# A nanobody against a MarR family transcriptional regulator

The target was a MarR family transcriptional regulator, possibly a single domain of it, with the sequence: MSENKKYKRVSFEDQISLLLFACYATDPFSIADVREAVFDYHRSTVYSLLNEHVKSGFLERVEGTRYKATQYAKDIMNVKGELVA

The starting design was a nanobody of 124 residues: QVQLVETGGGLVQPGGSLRLSCAASGFAFAFFVMGWARQVPGKGLEWVSYISLGGRARYQSSVKGRFTISRDNAKSTVYLQMNSLKPEDTAVYYCARIKSASGFERGDISADYWGQGTQVTVSS

Modelled complex:
């Protein structure tokens, strides 16, 4: 039951979109920001996904309720900020 | 270097339609929430609509059912199709790159880049 729901509910495309959203974000973001910007999975699913990425070193918590991408994540995703010159 | 350029405004009679376009450049468009706001004469700025990375849209109650926001990531363009226009829709319409839309229902949307705006006038 829980295994089926867990694996069926977050597509590869949604996971990539989440990571790139995070890497391009200019301010720390919340669970609600992800639910509005990327996908509308249940708050608890989003919480679990974000904290798995914290454990993996892709995100870090800011102010306990918000998140930002680490430099490690930006390097791996080849995100160097917006091209300025 | 982030640029947002609105086009498609104009004069239209009540009941008419307009399609606004916002051409974006200088950033990874596909990974930002985009939105439309308007400055109505005699009122403050109000948010009209936004569209998520995956194309989910939200609308203020006064335009829902009449306006449609869409995006084309390959062209880095966001659109606002406005149908059944009313005189109260008269405003300068602005395209925005949104940082946070989680407060949309309360008008608490955060944007960091804005276009110059396009005038929409609905009048006999």
């Amino acid at each position: 039951m829980s295994e089926n729901k867990k694996y069926k509910r977050v597509s590869f495309e949604d996971q990539i979109s989440l990571l790139l959203f995070a890497c391009y974000a200019t301010d720390p973001f919340s669970i609600a920001d992800v639910r509005e910007a990327v996908f509308d999975y249940h708050r608890s699913t989003v919480y679990s996904l974000l904290n798995e990425h914290v454990k993996s070193g892709f995100l870090e918590r800011v102010e306990g309720t918000r998140y930002k991408a680490t430099q490690y994540a930006k390097d791996i995703m080849n995100v160097k900020g917006e091209l300025v010159a | 270097q982030v640029q947002l350029v609105e086009t498609g405004g104009g004069l239209v009679q009540p009941g008419g339609s307009l399609r606004l376009s916002c051409a974006a450049s200088g950033f990874a468009f596909a990974f930002f929430v985009m939105g439309w706001a308007r400055q109505v004469p005699g009122k403050g700025l109000e948010w009209v609509s936004y569209i998520s990375l995956g194309g989910r849209a939200r609308y203020q109650s006064s335009v829902k059912g009449r306006f449609t926001i869409s995006r084309d990531n390959a062209k880095s363009t966001v659109y606002l199709q406005m149908n059944s226009l009313k005189p109260e829709d008269t405003a300068v319409y602005y395209c925005a790159r949104i940082k946070s839309a989680s407060g949309f229902e309360r008008g608490d949307i955060s944007a960091d880049y804005w276009g110059q705006g396009t005038q929409v006038t609905v009048s006999s």

All structures, and all judgments of whether binding rose, fell or held, came from computation and not from measurement. Residues are numbered sequentially along each chain, not by an antibody convention.

The starting design touched the target with all three of its binding loops. In CDR1, Ala28, Phe31 and Phe32 gathered around the target's helical Tyr24, and Phe31 also reached target Leu20. Val33 of CDR1 and Ser52 and Leu53 of CDR2 lay against Ala37 on another target helix. Leu53 also made a backbone-to-backbone hydrogen bond with that alanine and touched target Phe21.

The rest of the interface was largely polar. Binder Tyr50 and Arg58 engaged target Glu36, while binder Arg56 met the target's Asp40 and the backbone of its Arg35. In CDR3, Lys99 formed a salt bridge with target Asp27, and Ser100 and Ser102 hydrogen-bonded to target Asp33. A script chose the replacements, all in the binder, and each variant was built on the running best and compared with it.

1. The first variant had arginine in place of Lys99 and leucine in place of Phe104, both in CDR3. Computed binding went down sharply, and the starting design remained the running best. Lys99 had paired with target Asp27, whereas Phe104 had no consistent partner. Arginine preserved the charge, but the variant could not be placed reliably on the target, so the contacts did not show which replacement was responsible.

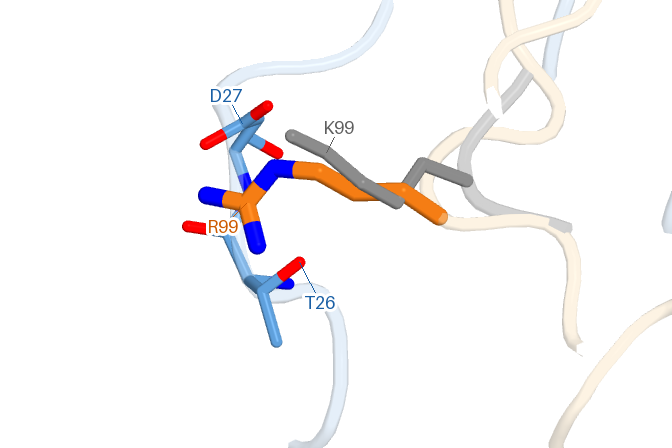
Arginine in place of Lys99 is shown near target Thr26 and Asp27, with the old side chain gray, the new one orange and the target's residues blue. Only one of the repeated predictions is pictured each time, with dashes for its possible hydrogen bonds; the discussion ignores those that don't recur across predictions.

2. With alanine in place of Ser100 in CDR3, computed binding went up, and this variant became the running best. The serine's hydrogen bond to target Asp33 was gone, the pose shifted, and the alanine settled against target Phe21 and Ala25. Binder Ser102 also lost its bond to Asp33, but the backbone of binder Gly103 gained one, and binder Phe104 came against target Glu36. A methyl group probably suited the nonpolar patch better than a hydroxyl, which is costly to bury without a partner.

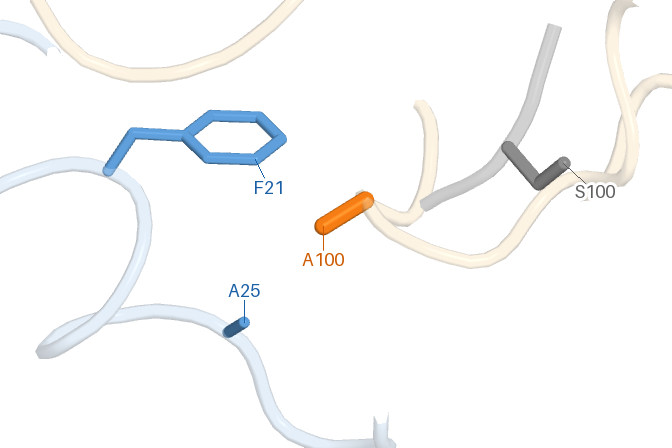
Alanine in place of Ser100 is shown with target Phe21 and Ala25.

3. Asparagine in place of Arg56 in CDR2 was combined with arginine in place of Gly103 in CDR3. Computed binding fell steeply, and neither was kept. In the running best, Arg56 formed salt bridges with target Glu36 and Asp40 and bonded to the backbone of target Arg35, while Gly103 bonded to target Asp33. No dependable arrangement emerged for the variant. The shorter, neutral asparagine could not form salt bridges, and a long side chain at 103 may have crowded the loop, so either could have caused the loss.

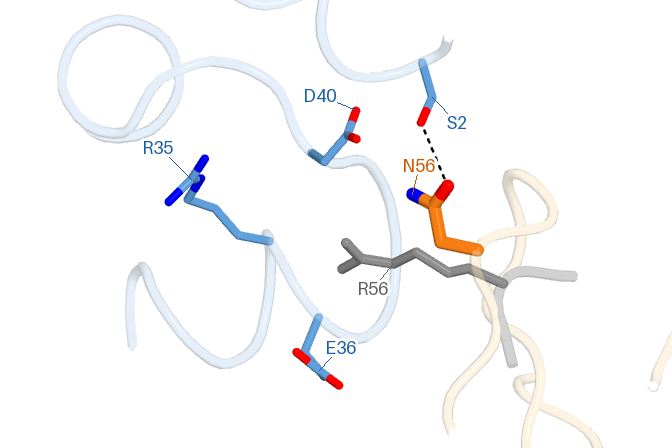
Asparagine in place of Arg56 is shown with target Arg35, Glu36 and Asp40.

4. Glycine in place of Ala101 and asparagine in place of Ser110 were introduced together in CDR3. Computed binding went up, and both were carried forward. Ala101 had rested against Asp27 in a target loop; now the backbones of binder Gly101 and Ala100 both hydrogen-bonded to that residue. The backbone of binder Phe104 gained a bond to target Asp33. Glycine's flexibility may have let CDR3 fit more closely. Position 110 made no lasting contact before or after, although its contribution was not tested separately.

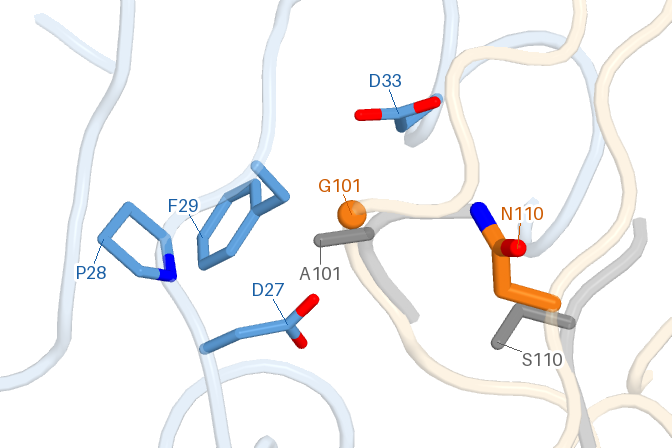
Glycine in place of Ala101 and asparagine in place of Ser110 are shown with target Asp27, Pro28, Phe29 and Asp33.

5. Leucine in place of Ser52, in CDR2, sent computed binding far down and was not retained. The serine had sat directly against target Ala37, and the leucine variant had no well-defined position on the target. There was probably too little room for a larger, branched side chain where the backbones of the two proteins came close enough to hydrogen-bond.

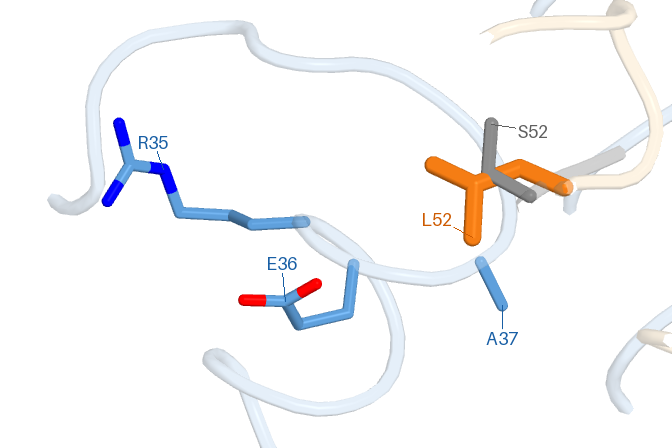
Leucine in place of Ser52 is shown with target Arg35, Glu36 and Ala37.

6. The next variant carried lysine in place of Leu53 in CDR2 and leucine in place of Asp112 in CDR3. Computed binding dropped greatly, leaving the running best unchanged. Leu53 had lain against target Phe21 and Val38, and Asp112 had hydrogen-bonded to target Thr26. The new complex was too uncertain to interpret. Putting a charge on a hydrophobic patch and removing a polar partner were both plausible causes.

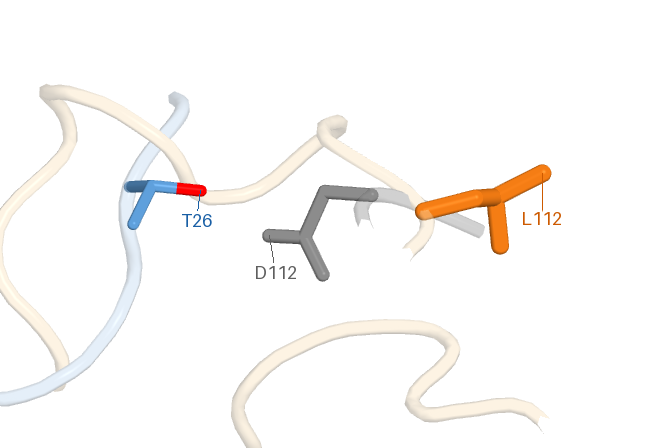
Leucine in place of Asp112 is shown with target Thr26.

7. With tyrosine in place of Lys99 in CDR3, computed binding went down by a wide margin, and the lysine stayed. In the running best it lay against target Asp27, though no longer in a salt bridge. The tyrosine variant gave no trustworthy model of the complex. A rigid, neutral ring was presumably a poorer neighbor for that acidic residue than a flexible, positive chain.

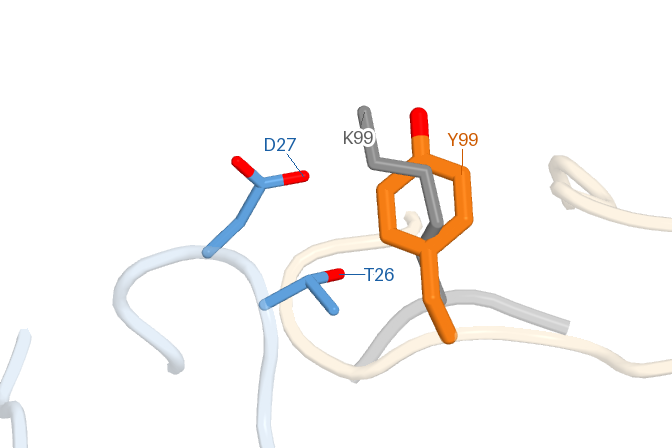
Tyrosine in place of Lys99 is shown with target Thr26 and Asp27.

8. Proline in place of Leu53 in CDR2 came with glycine in place of Arg97 at the base of CDR3. Computed binding went down heavily, and both were discarded. Leu53 had supplied hydrophobic contacts and the backbone bond to target Ala37, while Arg97 only grazed target Thr26. No clear binding mode was found. Proline restricts the backbone and lacks an amide hydrogen, so it may have disrupted the pairing, but glycine might also have loosened CDR3.

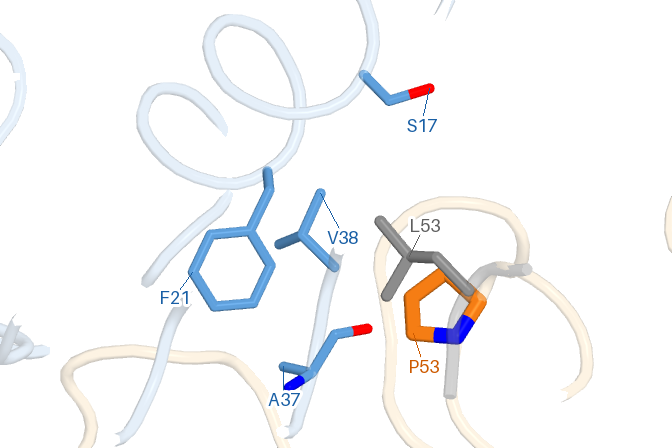
Proline in place of Leu53 is shown with target Ser17, Phe21, Ala37 and Val38.

9. Serine in place of Phe32 in CDR1 was paired with phenylalanine in place of Arg58 in CDR2. Computed binding fell far below that of the running best, which was kept. The serine did not maintain the old ring's contact with target Tyr24. Phe58 still touched target Glu36 but could not form the arginine's salt bridge. The backbone bonds from binder Ala100 and Gly101 to target Asp27 also disappeared, although binder Lys99 regained its salt bridge there. Since each replacement removed an interaction, the loss could not be assigned to one.

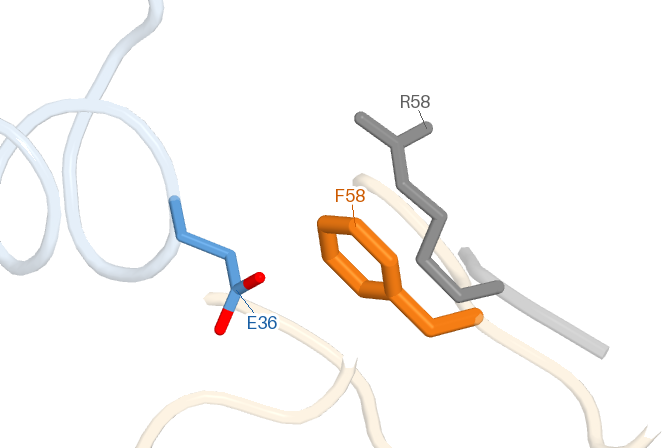
Phenylalanine in place of Arg58 is shown with target Glu36.

10. This variant had leucine in place of Phe32 in CDR1 and leucine in place of Gly101 in CDR3. Computed binding went down sharply, and neither was adopted. Phe32 had contacted target Tyr24, and the Gly101 backbone had bonded to target Asp27. The variant's placement was unresolved, leaving the lost aromatic ring and the added bulk in CDR3 as possible explanations.

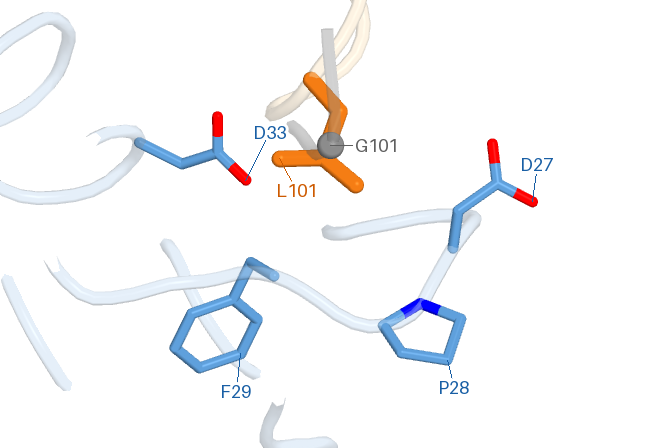
Leucine in place of Gly101 is shown with target Asp27, Pro28, Phe29 and Asp33.

11. Arginine in place of Gly101 was tested alone. Computed binding dropped steeply, so the glycine remained. The arginine touched target Asp27 and reached a salt bridge with target Glu63, but it also approached the like charge of target Arg66. Backbone bonds were lost from binder positions 100 and 101 to target Asp27, and from binder Gly103 to target Asp33. The new ion pair apparently did not compensate, consistent with glycine having been favored in every comparison at this position.

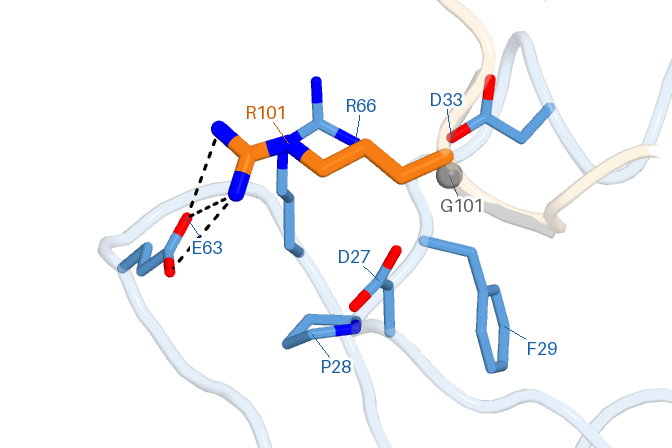
Arginine in place of Gly101 is shown with target residues including Asp27, Asp33, Glu63 and Arg66.

12. Isoleucine in place of Phe31, in CDR1, brought computed binding down greatly and was set aside. Isoleucine still touched target Leu20 and Tyr24, but the surrounding contacts changed. Binder Ala28 left target Tyr24 and binder Leu53 left target Phe21, while binder Gly54 gained a backbone bond to target Val38. The flat ring probably supported a fit that a branched side chain could not reproduce, despite being hydrophobic too.

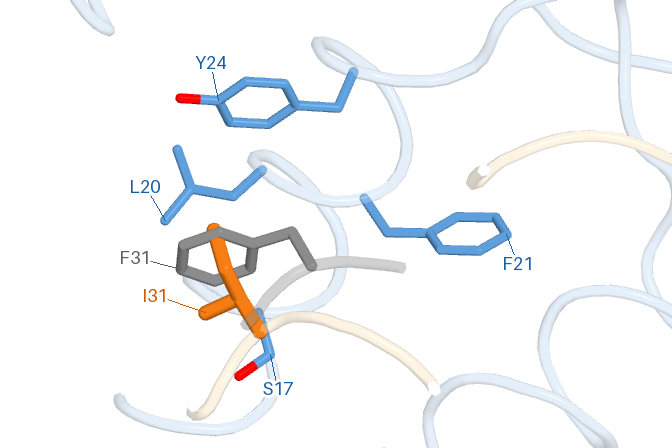
Isoleucine in place of Phe31 is shown with target Ser17, Leu20, Phe21 and Tyr24.

13. Lysine in place of Gly54 in CDR2 was combined with leucine in place of Ser102 in CDR3. Computed binding went up, and both entered the running best. Gly54 had only brushed target Val38, whereas the lysine formed a salt bridge with target Asp14. Ser102 had been in marginal contact with target Asp33; the leucine bonded to it through the backbone and lay against target Glu36, while binder Phe104 released Asp33. Both the added charge pair and the added packing may have helped, but their effects were not separated.

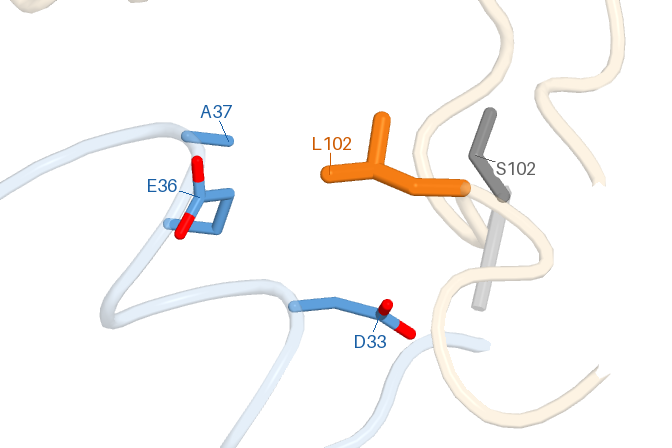
Leucine in place of Ser102 is shown with target Asp33, Glu36 and Ala37.

14. Arginine in place of Lys99 was then tried on its own. Computed binding went down, though less severely than in the first variant, and lysine was retained. Where lysine had simply touched target Asp27, arginine made a salt bridge. However, binder Ala100 lost its backbone bond to Asp27 and its contacts with target Ala25 and Phe29. The broader charged group seemed to gain its partner at the expense of its neighbor's fit.

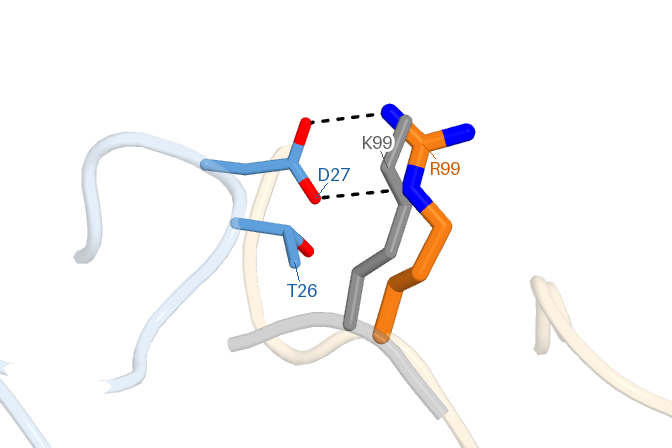
Arginine in place of Lys99 is shown with target Thr26 and Asp27.

15. With leucine in place of Ala28 in CDR1, computed binding fell a long way, and the running best stood. Leucine kept the alanine's contact with target Tyr24, but binder Phe31 lost its own, and binder Ala100 parted from target Ala25. The larger side chain may have displaced Phe31 from the tyrosine. Gains elsewhere, including a salt bridge from binder Lys99 to target Asp27, did not offset the change.

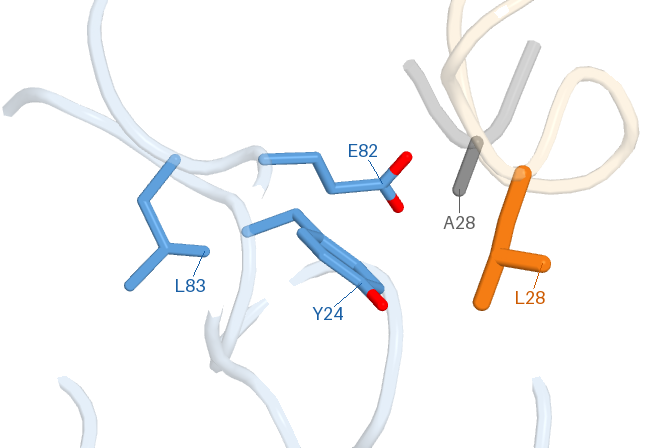
Leucine in place of Ala28 is shown with target Tyr24, Glu82 and Leu83.

16. Tyrosine in place of Leu53, in CDR2, took computed binding far down and was not kept. Leucine had fitted against target Phe21 and Val38 while bonding to the backbone of target Ala37. No reliable complex was obtained with tyrosine, as with lysine and proline earlier. Only this variant isolated the position, but all three were consistent with a need for a medium-sized nonpolar side chain on an ordinary backbone.

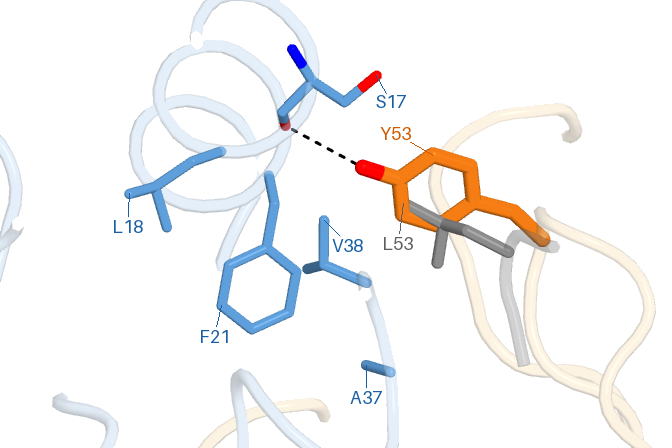
Tyrosine in place of Leu53 is shown with target residues including Phe21, Ala37 and Val38.

The best design overall was variant 13, whose computed binding was far above that of the start and whose interface was predicted with confidence. It carried Lys54, Ala100, Gly101, Leu102 and Asn110 as its replacements: QVQLVETGGGLVQPGGSLRLSCAASGFAFAFFVMGWARQVPGKGLEWVSYISLKGRARYQSSVKGRFTISRDNAKSTVYLQMNSLKPEDTAVYYCARIKAGLGFERGDINADYWGQGTQVTVSS

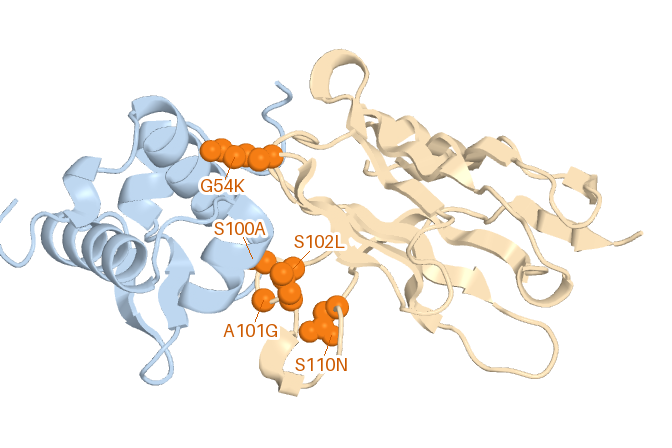
The whole final complex is shown with the target pale blue, the binder pale orange and the side chains that differ from the start as orange spheres.

The predictions favored a binder that fitted closely over the target's nonpolar helical surface. Around target Leu20 and Tyr24, this meant a small residue at binder position 28, an aromatic ring at 31 and probably another at 32. Against target Phe21, Ala37 and Val38, it meant a small residue at binder position 52 and leucine at 53. In CDR3, alanine at 100 and glycine at 101 went with snug packing and backbone bonds to target Asp27, and lysine was preferred to arginine or tyrosine at 99.

The target's other acidic residues were met by binder Lys54 at Asp14, by binder Tyr50, Arg56 and Arg58 at Glu36, and by the backbone of binder Leu102 at Asp33, although support for these came only from contacts or paired replacements. The predictions argued against added bulk at binder positions 28, 52 and 101, against exchanging Phe31 or Leu53 for residues of a different shape, and against salt bridges gained at the cost of CDR3's backbone hydrogen bonds.